# Notebook: reworking a minibinder against a plant autophagy-related protein

Target, an autophagy-related protein from Mesangiospermae (the flowering plants): MAKSSFKLEHPLERRQAEAARIREKYPDRIPVIVEKAERSDIPDIDKKKYLVPADLTVGQFVYVVRKRIKLSAEKAIFIFVKNTLPSTAAMMSAIYEESKDEDGFLYMTYSGENTFGSM

Starting binder, a 93-residue minibinder: SLAEKLLEKAIEVKDELEEQGYSDNSPEMRKVRLILDIIKEIFYGEDADDYPMVISRSDKKLVYEFAKENGIDPGSNSFEEFEAFVDKVREQQ

Here is the predicted structure of the unmutated complex.
């Protein structure tokens, strides 16, 4: 299933209003929705919604996600944006501007395999 | 505790700005509210509006400099020591 569960649970207008609200309150932060890839057996994340500083790299955010799902150090994690694996050196602010959803959130999907979509 | 001193000071600064007529959307009010939310996330594990706030190195430096600017001893001889202390606090949450 390629569709976000957050998008399935909330209509576009509600998602747009929430993203606008949180961006107004925290203008220097990126609102990110983090979800597990449907077929991955990697552990679930405890929270979906994150406020991410604009000066964080993708690699630093991957580390945060590892810690939240309590993934053991020997196991791989891959985090995708629009079915593409972004560079770990990329700035989250750049990813947001390039790939934010029409609702104003940045959607990221994590998996234990580097095979999401057409990877 | 350092956490209590920082929290109390951030609230005090916010109240002073309000008394001076700063609006909720002024840069000064946004900055102090951000500092307050960073302190809450670091030391109390409190989410901002049901969003975990990811804390960067610059966020830690913002709190460190806030402490120094307001006469609060951060209990550290350098930012690097303060950062290590913050990282230990966060591991316990």
């Amino acid at each position: 299933m390629a569709k976000s569960s957050f998008k399935l649970e909330h209509p576009l207008e509600r998602r747009q209003a929430e993203a606008a609200r949180i961006r107004e309150k925290y203008p220097d932060r990126i609102p990110v929705i983090v979800e597990k890839a449907e077929r991955s057996d990697i552990p679930d994340i405890d929270k979906k919604k994150y406020l991410v500083p604009a000066d964080l790299t993708v690699g630093q955010f991957v580390y945060v996600v590892r810690k939240r799902i309590k993934l053991s150090a020997e196991k791989a994690i891959f985090i995708f944006v629009k079915n593409t694996l972004p560079s770990t050196a990329a700035m989250m602010s750049a990813i947001y501007e390039e790939s934010k959803d029409e609702d104003g959130f940045l959607y990221m999907t994590y998996s234990g395999e580097n095979t999401f979509g057409s990877m | 505790s350092l956490a209590e001193k920082l929290l109390e000071k951030a609230i005090e600064v916010k109240d002073e700005l309000e008394e001076q007529g700063y609006s909720d959307n002024s840069p000064e009010m946004r900055k102090v509210r951000l500092i307050l939310d960073i302190i809450k996330e670091i030391f109390y594990g409190e989410d901002a509006d049901d969003y975990p706030m990811v804390i960067s190195r610059s966020d830690k430096k913002l709190v460190y400099e806030f402490a120094k600017e307001n006469g609060i001893d951060p209990g550290s001889n350098s930012f690097e020591e303060f950062e290590a202390f913050v990282d230990k606090v966060r591991e316990q949450q």

The binder met the target mainly through helix 2, the loop that followed it and the start of helix 3. The target's side of the site was rich in positive charge (R21, K25, R29, K47, K49, R68), with a greasy patch around I22, L51, V52, P53, F61 and V64. In the starting model, binder acids D47, D49, D50 and D59 paired with the basic residues, while Y51 and V54 covered much of the greasy patch. Structures and binding outcomes alike were computed by a model that scored predicted interfaces; nothing was measured. Each variant was built on the reference, meaning the best design so far, and compared with it.

## 1. L34→M and S56→P

The variant with L34→M on helix 2 and S56→P in the loop was scored against the reference, and its predicted binding was judged far worse. In the reference, L34 made only marginal contact with the target's R29, and S56 lay against the target's P53. The model gave no reliable placement for the double variant, so its new contacts could not be read. Proline's rigidity may have upset the loop, but the pair was not separated. The starting design remained the reference.

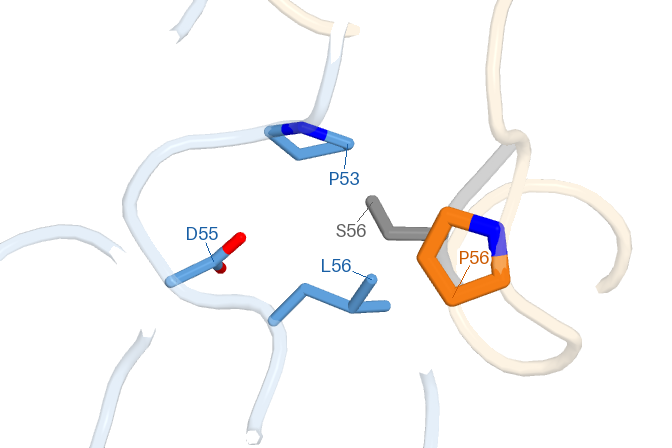
Close-up of S56→P, with the old side chain gray, the new one orange and the target's P53, D55 and L56 blue. Only one of the repeated predictions is pictured each time, with dashes for its possible hydrogen bonds; the text goes by what most predictions agree on, which may be fewer bonds.

## 2. D49→E and M53→F

With D49→E and M53→F, both in the binding loop, the binder appeared in the model to hold the target far less tightly. E49 kept D49's salt bridges to the target's R21 and K25 and added contact with I22. F53 kept M53's contacts with the target's Y26 and R29 and added L51. Binder D50, however, lost its salt bridge to the target's K49. That loss alone hardly explains so large a drop, and the contacts left the rest open. The reference stood.

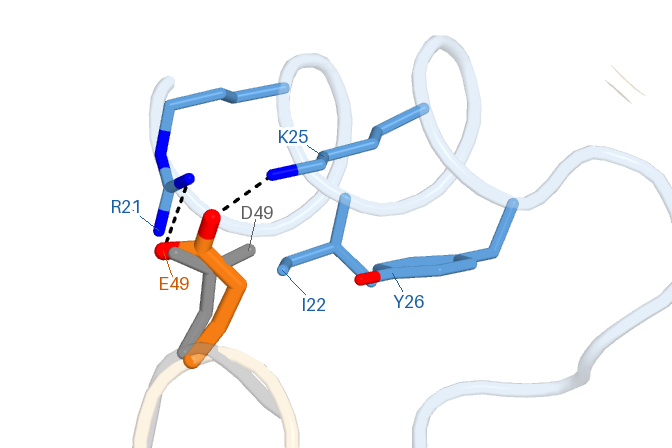
Close-up of D49→E beside the target's R21, I22, K25 and Y26.

## 3. A48→F

It was A48→F, a loop mutation, whose consequences were computed here: predicted binding worsened greatly. A48 had rested on the target's Y26; F48 touched both Y26 and K25. Meanwhile its binder neighbor D49 lost its salt bridge and its packing with K25. The bulky ring may have displaced the acid, exchanging a charge pair for looser contact. The reference was unchanged.

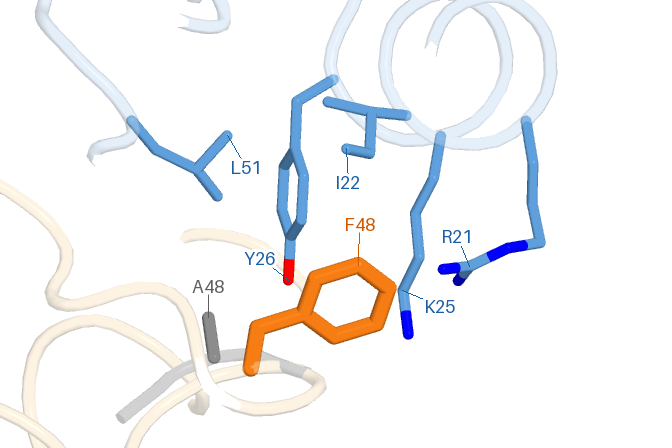
Close-up of A48→F, with the target's R21, I22, K25, Y26 and L51 drawn.

## 4. R30→A and Y51→F

The binder with R30→A on helix 2 and Y51→F in the loop was expected to bind the target less avidly than the reference. R30 had packed on the target's P27, and A30 made no steady contact. F51 kept Y51's broad packing against E18, I22, K49, Y50, L51 and F105 of the target, but lost the H-bond to E18. Phenylalanine has no hydroxyl to make that bond, a plausible part of the cost, though the two mutations came together. The reference stayed in place.

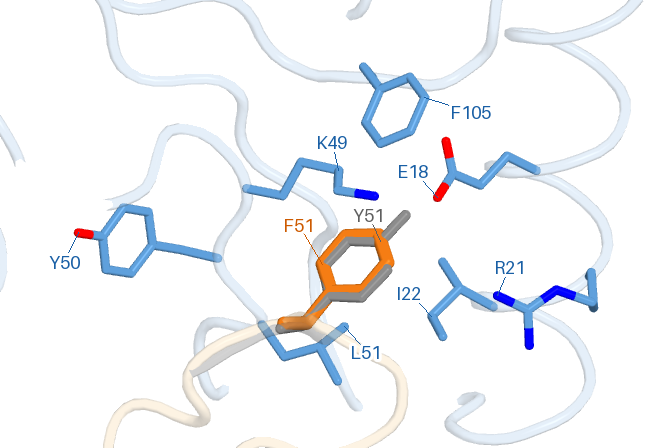
Close-up of Y51→F, with the target's E18, R21, I22, K49, Y50, L51 and F105 drawn.

## 5. R30→S and S56→A

Were R30→S and S56→A to go ahead, the reference would be matched, by prediction, as a binder of the target. S30 lost the helix 2 contact with the target's P27, while A56 still packed on P53 from the loop. Binder R33 gained packing on the target's K25. Serine's hydroxyl at 56 had made no listed H-bond, so its removal may have cost little. Since losing R30's contact was tolerated here, Y51→F became the likelier culprit in the previous variant, though not a proven one. The reference was kept.

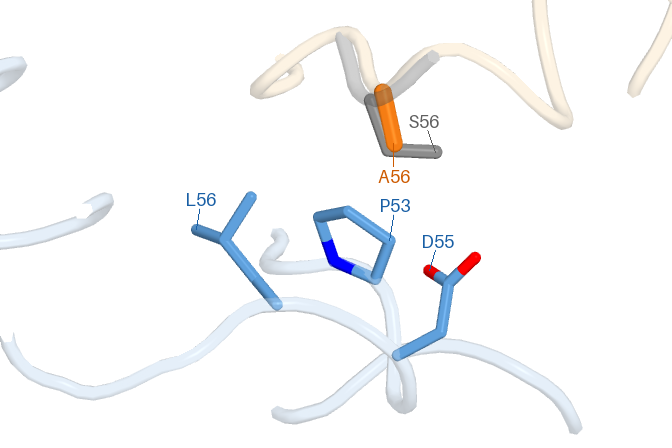
Close-up of S56→A beside the target's P53, D55 and L56.

## 6. D49→H

With D49→H in the loop, the target was engaged worse than by the reference, according to the model. D49 had formed salt bridges with the target's R21 and K25. H49 offered an H-bond to K25 and packing on K25 and Y26, and binder M53 gained contact with the target's L51. Histidine carries no negative charge, so these gains probably did not replace the lost salt bridges. The reference was retained.

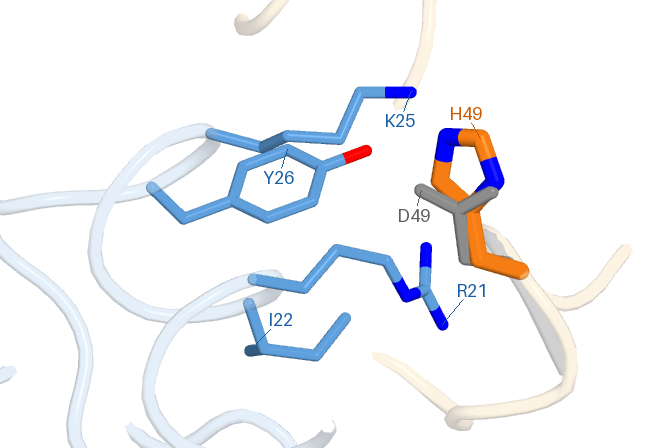
Close-up of D49→H, with the target's R21, I22, K25 and Y26 drawn.

## 7. D49→Y

The D49→Y variant was scored against the reference, and its predicted binding was judged worse. Y49 packed on the target's I22, K25 and Y26 and made an H-bond to K25, more packing than D49 had offered. The salt bridges to R21 and K25 were gone. As with histidine, the likely shortfall was negative charge, which an aromatic ring did not make good. The reference did not change.

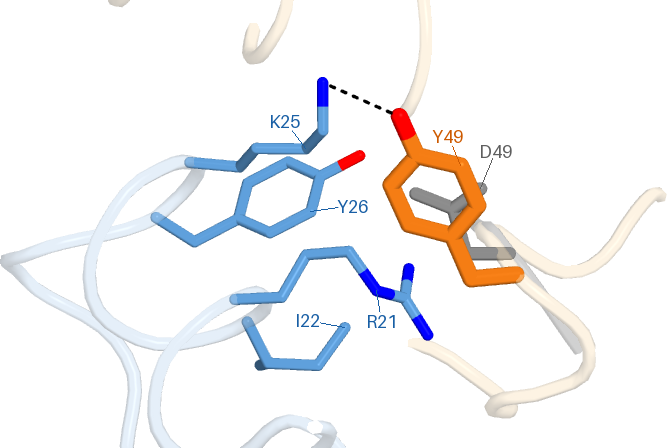
Close-up of D49→Y among the target's R21, I22, K25 and Y26.

## 8. V54→E

With V54→E in the loop, the binder appeared in the model to hold the target far less tightly. V54 had packed on the target's V52, P53, L56, F61 and V64, and its backbone had bonded to R29 and L51. No trustworthy pose emerged for E54, so its contacts could not be compared. A charged side chain suits such a greasy pocket poorly, which probably accounts for much of the loss. The reference remained.

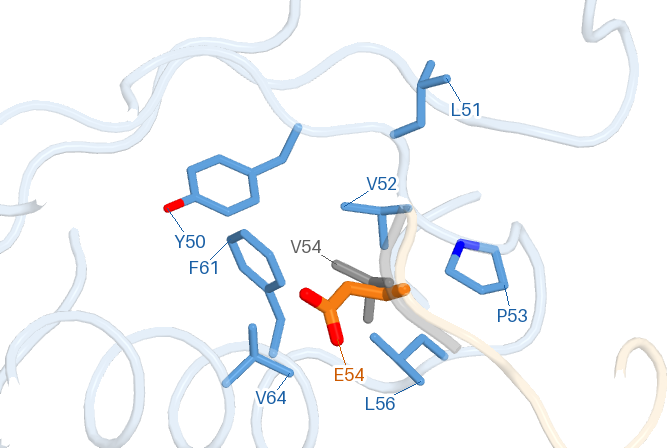
Close-up of V54→E, with the target's Y50, L51, V52, P53, L56, F61 and V64 drawn.

## 9. P52→K

It was P52→K, in the same loop, whose consequences were computed here: predicted binding improved greatly. P52 had packed on the target's K47, Y50 and R68 and shared a backbone H-bond with L51. K52 kept that bond, added another backbone pairing with K49, and still packed on Y50 and R68, despite its like charge near R68. Proline has no backbone N–H, so removing it may have allowed fuller pairing. Binder R33, D50 and M53 also gained contacts with the target's K25, K49 and L51. P52→K was carried forward, and this variant became the reference.

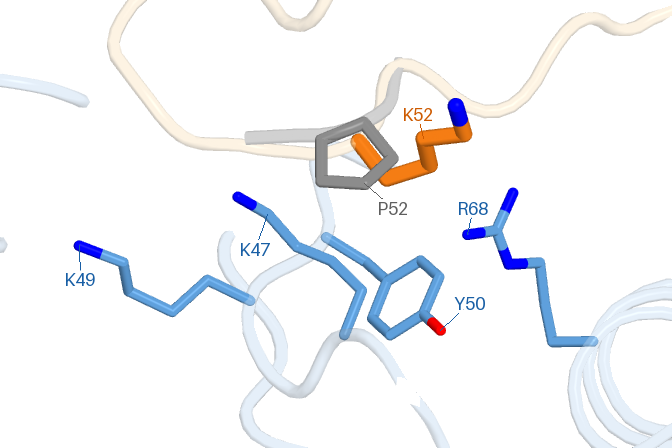
Close-up of P52→K, with the target's K47, K49, Y50 and R68 drawn.

## 10. L34→V

The binder with L34→V on helix 2 was expected to bind the target about as avidly as the reference. L34 only grazed the target's R29; V34 grazed R29 and Y26. Both side chains are greasy and neither made substantial contact, which fits the flat result. The reference, with K52, stood.

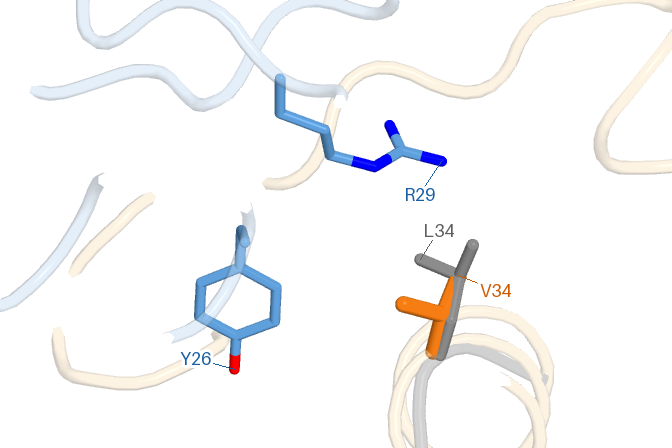
Close-up of L34→V beside the target's Y26 and R29.

## 11. L34→Y and S56→K

Were L34→Y and S56→K to go ahead, the reference would remain the better predicted binder of the target. Y34 made no steady contact from helix 2, and K56 merely kept the loop's packing on the target's P53. Elsewhere, binder R30, R33 and K52 lost their packing on the target's P27, K25 and R68. Those losses may explain the result, but which mutation caused them is unknown. The reference was unchanged.

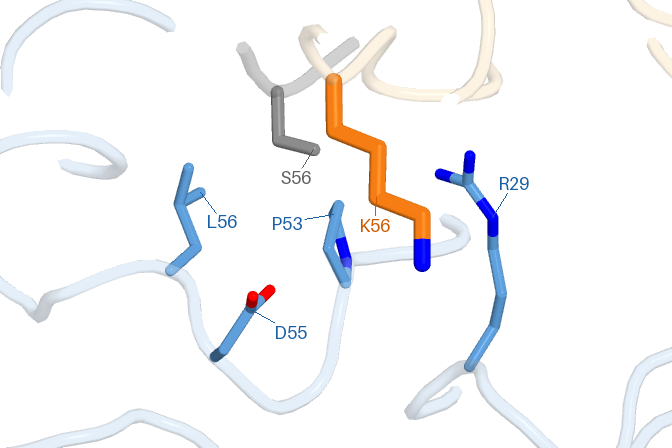
Close-up of S56→K, with the target's R29, P53, D55 and L56 drawn.

## 12. K52→Y

With K52→Y in the loop, the target was engaged about as well as by the reference, in the model's estimate. Y52 kept the backbone pairing with the target's K49 and L51 and the packing on Y50 and R68, while removing the like charge near R68. The shared backbone bonds may matter more here than the difference between these two side chains. K52 stayed in the reference.

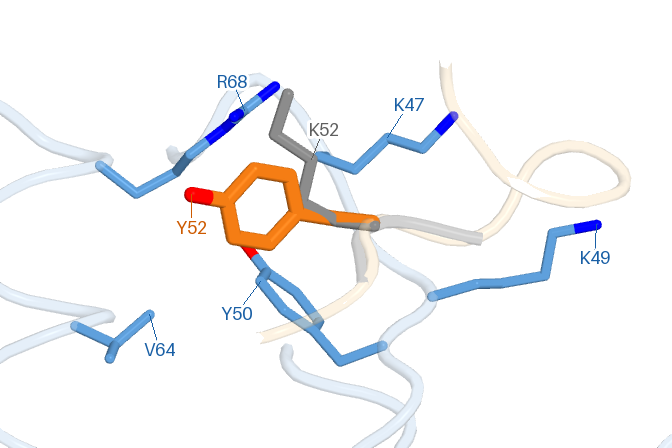
Close-up of K52→Y, with the target's K47, K49, Y50, V64 and R68 drawn.

## 13. D59→E

The D59→E variant was scored against the reference, and its predicted binding was judged far worse. On helix 3, E59 kept D59's salt bridge to the target's R29 and even added packing on P53. Yet on helix 2, binder R30 and R33 lost their packing on the target's P27 and K25, and D37 lost its H-bond to Y26. Glutamate has the same charge but is longer, and the extra length may have disturbed the fit. The reference was kept.

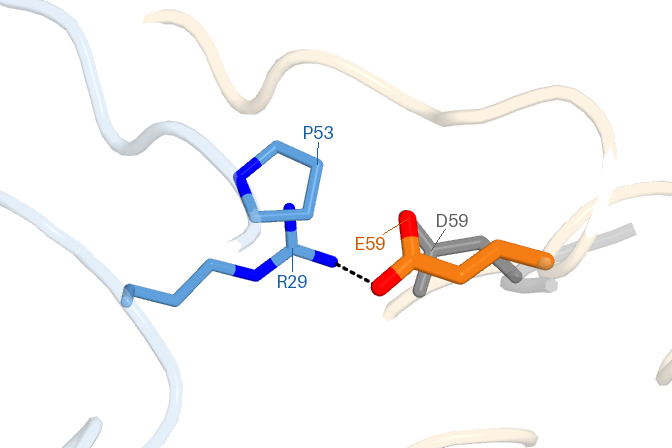
Close-up of D59→E beside the target's R29 and P53.

## 14. N25→H and D50→E

With N25→H and D50→E, both in loops, the binder appeared in the model to hold the target about as tightly. H25 made an H-bond to the target's E24, which N25 had only grazed, and binder R30 formed a salt bridge with E24. E50 kept the salt bridge to the target's K49 but lost D50's salt bridge and backbone H-bond to K47. Gains at one end may have offset losses at the other. The reference did not move.

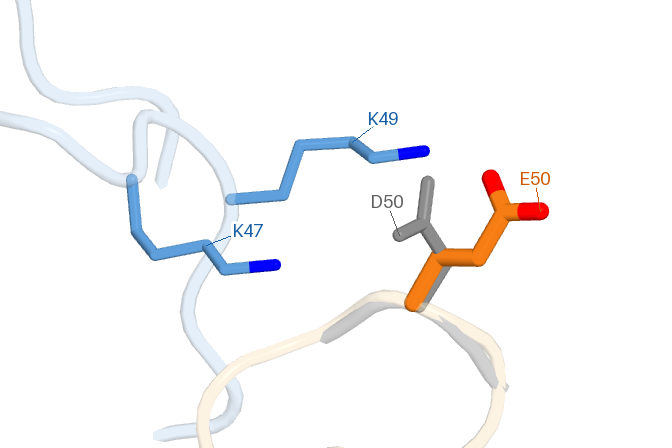
Close-up of D50→E, with the target's K47 and K49 drawn.

## 15. R33→V and K52→V

It was R33→V on helix 2 and K52→V in the loop whose consequences were computed here: predicted binding improved. R33 had packed on the target's K25 and made an H-bond to its backbone; V33 scarcely met K25 and Y26. V52 kept the backbone pairing with K49 and L51, packed on K47 and Y50, and no longer placed a like charge near R68. Binder D50 lost its salt bridge to K47. Shedding two positive charges opposite a basic surface may have helped, but neither mutation was isolated. Both were carried forward into a new reference.

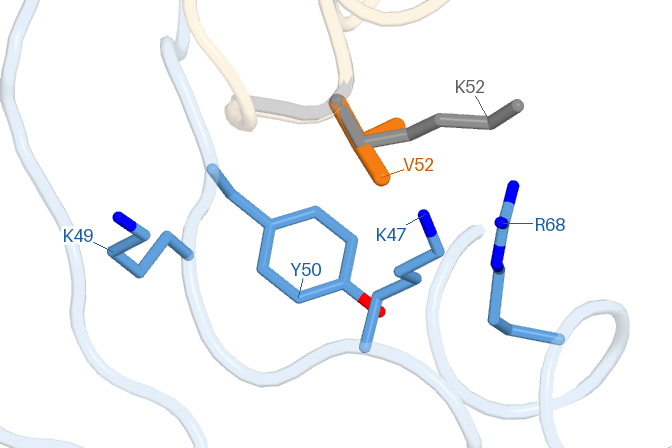
Close-up of K52→V, with the target's K47, K49, Y50 and R68 drawn.

## 16. D37→E and S58→N

The binder with D37→E on helix 2 and S58→N on helix 3 was expected to bind the target about as avidly as the reference. E37 still packed on the target's Y26 but lost the H-bond to it, while N58 kept the H-bond to D55. Binder D49 gained an H-bond to Y26 and contact with I22, which may have compensated. The reference, with V33 and V52, stood.

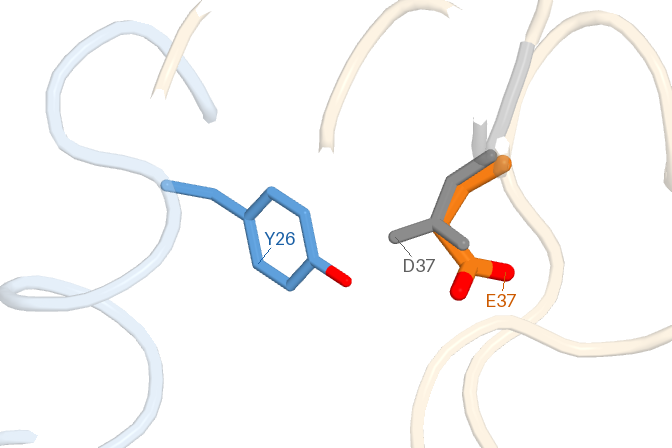
Close-up of D37→E beside the target's Y26.

## 17. N25→L and D59→P

Were N25→L and D59→P to go ahead, the reference would remain by far the better predicted binder of the target. L25 lost the loop's H-bond to the target's E24, and P59 lost helix 3's salt bridge to R29. Binder S56 and S58 also let go of the target's P53 and D55. Neither leucine nor proline can replace the lost polar contacts, though the cost of each mutation was not separated. The reference was retained.

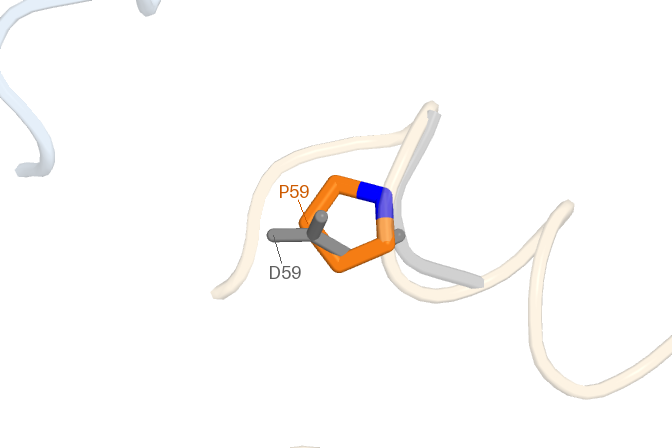
Close-up of D59→P, with the old binder laid onto the new pose; no target residue is close enough to be drawn.

## 18. A48→Q and D49→N

With A48→Q and D49→N side by side in the loop, the target was engaged worse than by the reference, according to the model. Neither new side chain held steady contact, and D49's salt bridges to the target's R21 and K25 disappeared. Binder E46 gained a salt bridge to R68, but D50 now sat near the like-charged E18. Asparagine is neutral, so lost charge pairing is a likely contributor, with A48→Q's share unknown. The reference remained.

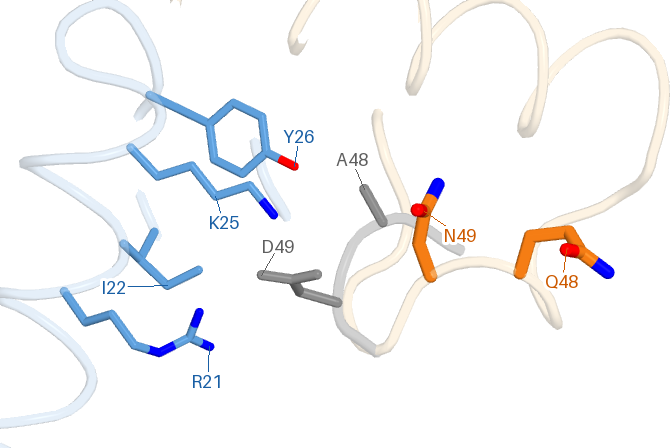
Close-up of A48→Q and D49→N, with the target's R21, I22, K25 and Y26 drawn.

## 19. D50→G and N77→K

The variant with D50→G and N77→K, both in loops, was scored against the reference, and its predicted binding was judged about equivalent. G50 only grazed the target's K49, giving up D50's salt bridge, and binder D49 lost its packing on K25. Residue 77 touched nothing on the target before or after. The contact at 50 may therefore be worth little overall, though the paired change leaves some doubt. The reference was kept.

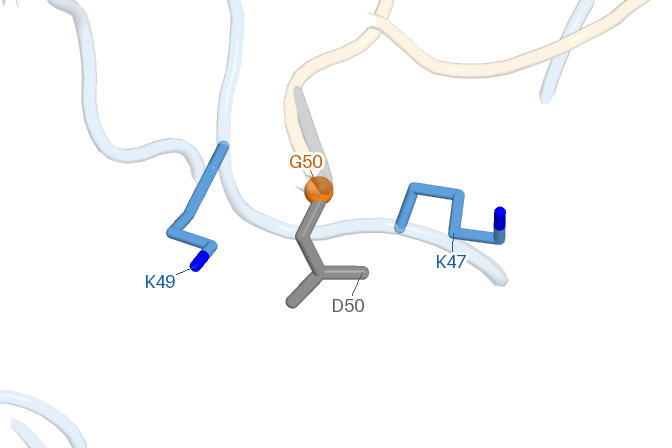
Close-up of D50→G, with the target's K47 and K49 drawn.

## The design that stood at the end

The best design carried R33→V and P52→V relative to the start, and was predicted to bind far better than it: SLAEKLLEKAIEVKDELEEQGYSDNSPEMRKVVLILDIIKEIFYGEDADDYVMVISRSDKKLVYEFAKENGIDPGSNSFEEFEAFVDKVREQQ

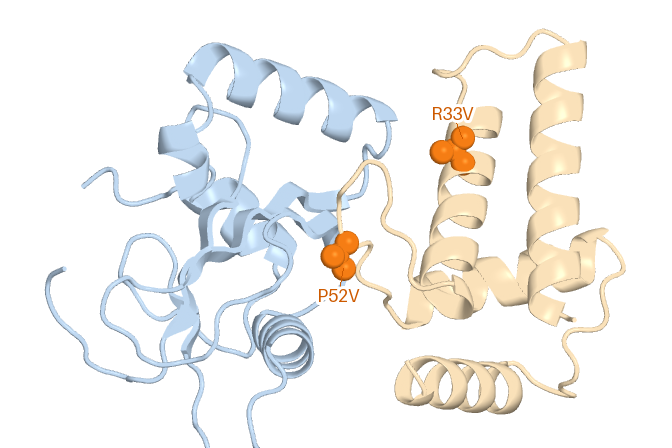
The whole final complex, target pale blue and binder pale orange, with the side chains that differ from the start as orange spheres.

## What this target wants from a binder

The predictions favor an acid at 49, facing the target's R21 and K25: histidine and tyrosine each did worse alone, and asparagine did worse in a pair. Glutamate also failed, but alongside M53→F, so aspartate's exact size is not proven essential. At 59, aspartate opposite R29 is favored, since even glutamate was costly.

Position 54 needs a small greasy side chain for the pocket lined by V52, P53, F61 and V64, not a charge. Position 52 should avoid proline: lysine, tyrosine and valine all kept the backbone pairing with K49 and L51, and valine, arriving with R33→V, gave the best result. Position 48 should stay small, as phenylalanine was costly. Y51 is worth keeping for its wide packing and its bond to E18, though its loss was tested only alongside R30→A.

Other positions looked more forgiving. Valine served at 34, and 30, 37, 50 and 58 each accepted a substitution within a neutral pair. Position 56 accepted alanine in such a pair, while proline and lysine there appeared only in losing pairs. All of this is guidance from computed models, and whether any of these designs binds remains to be tested.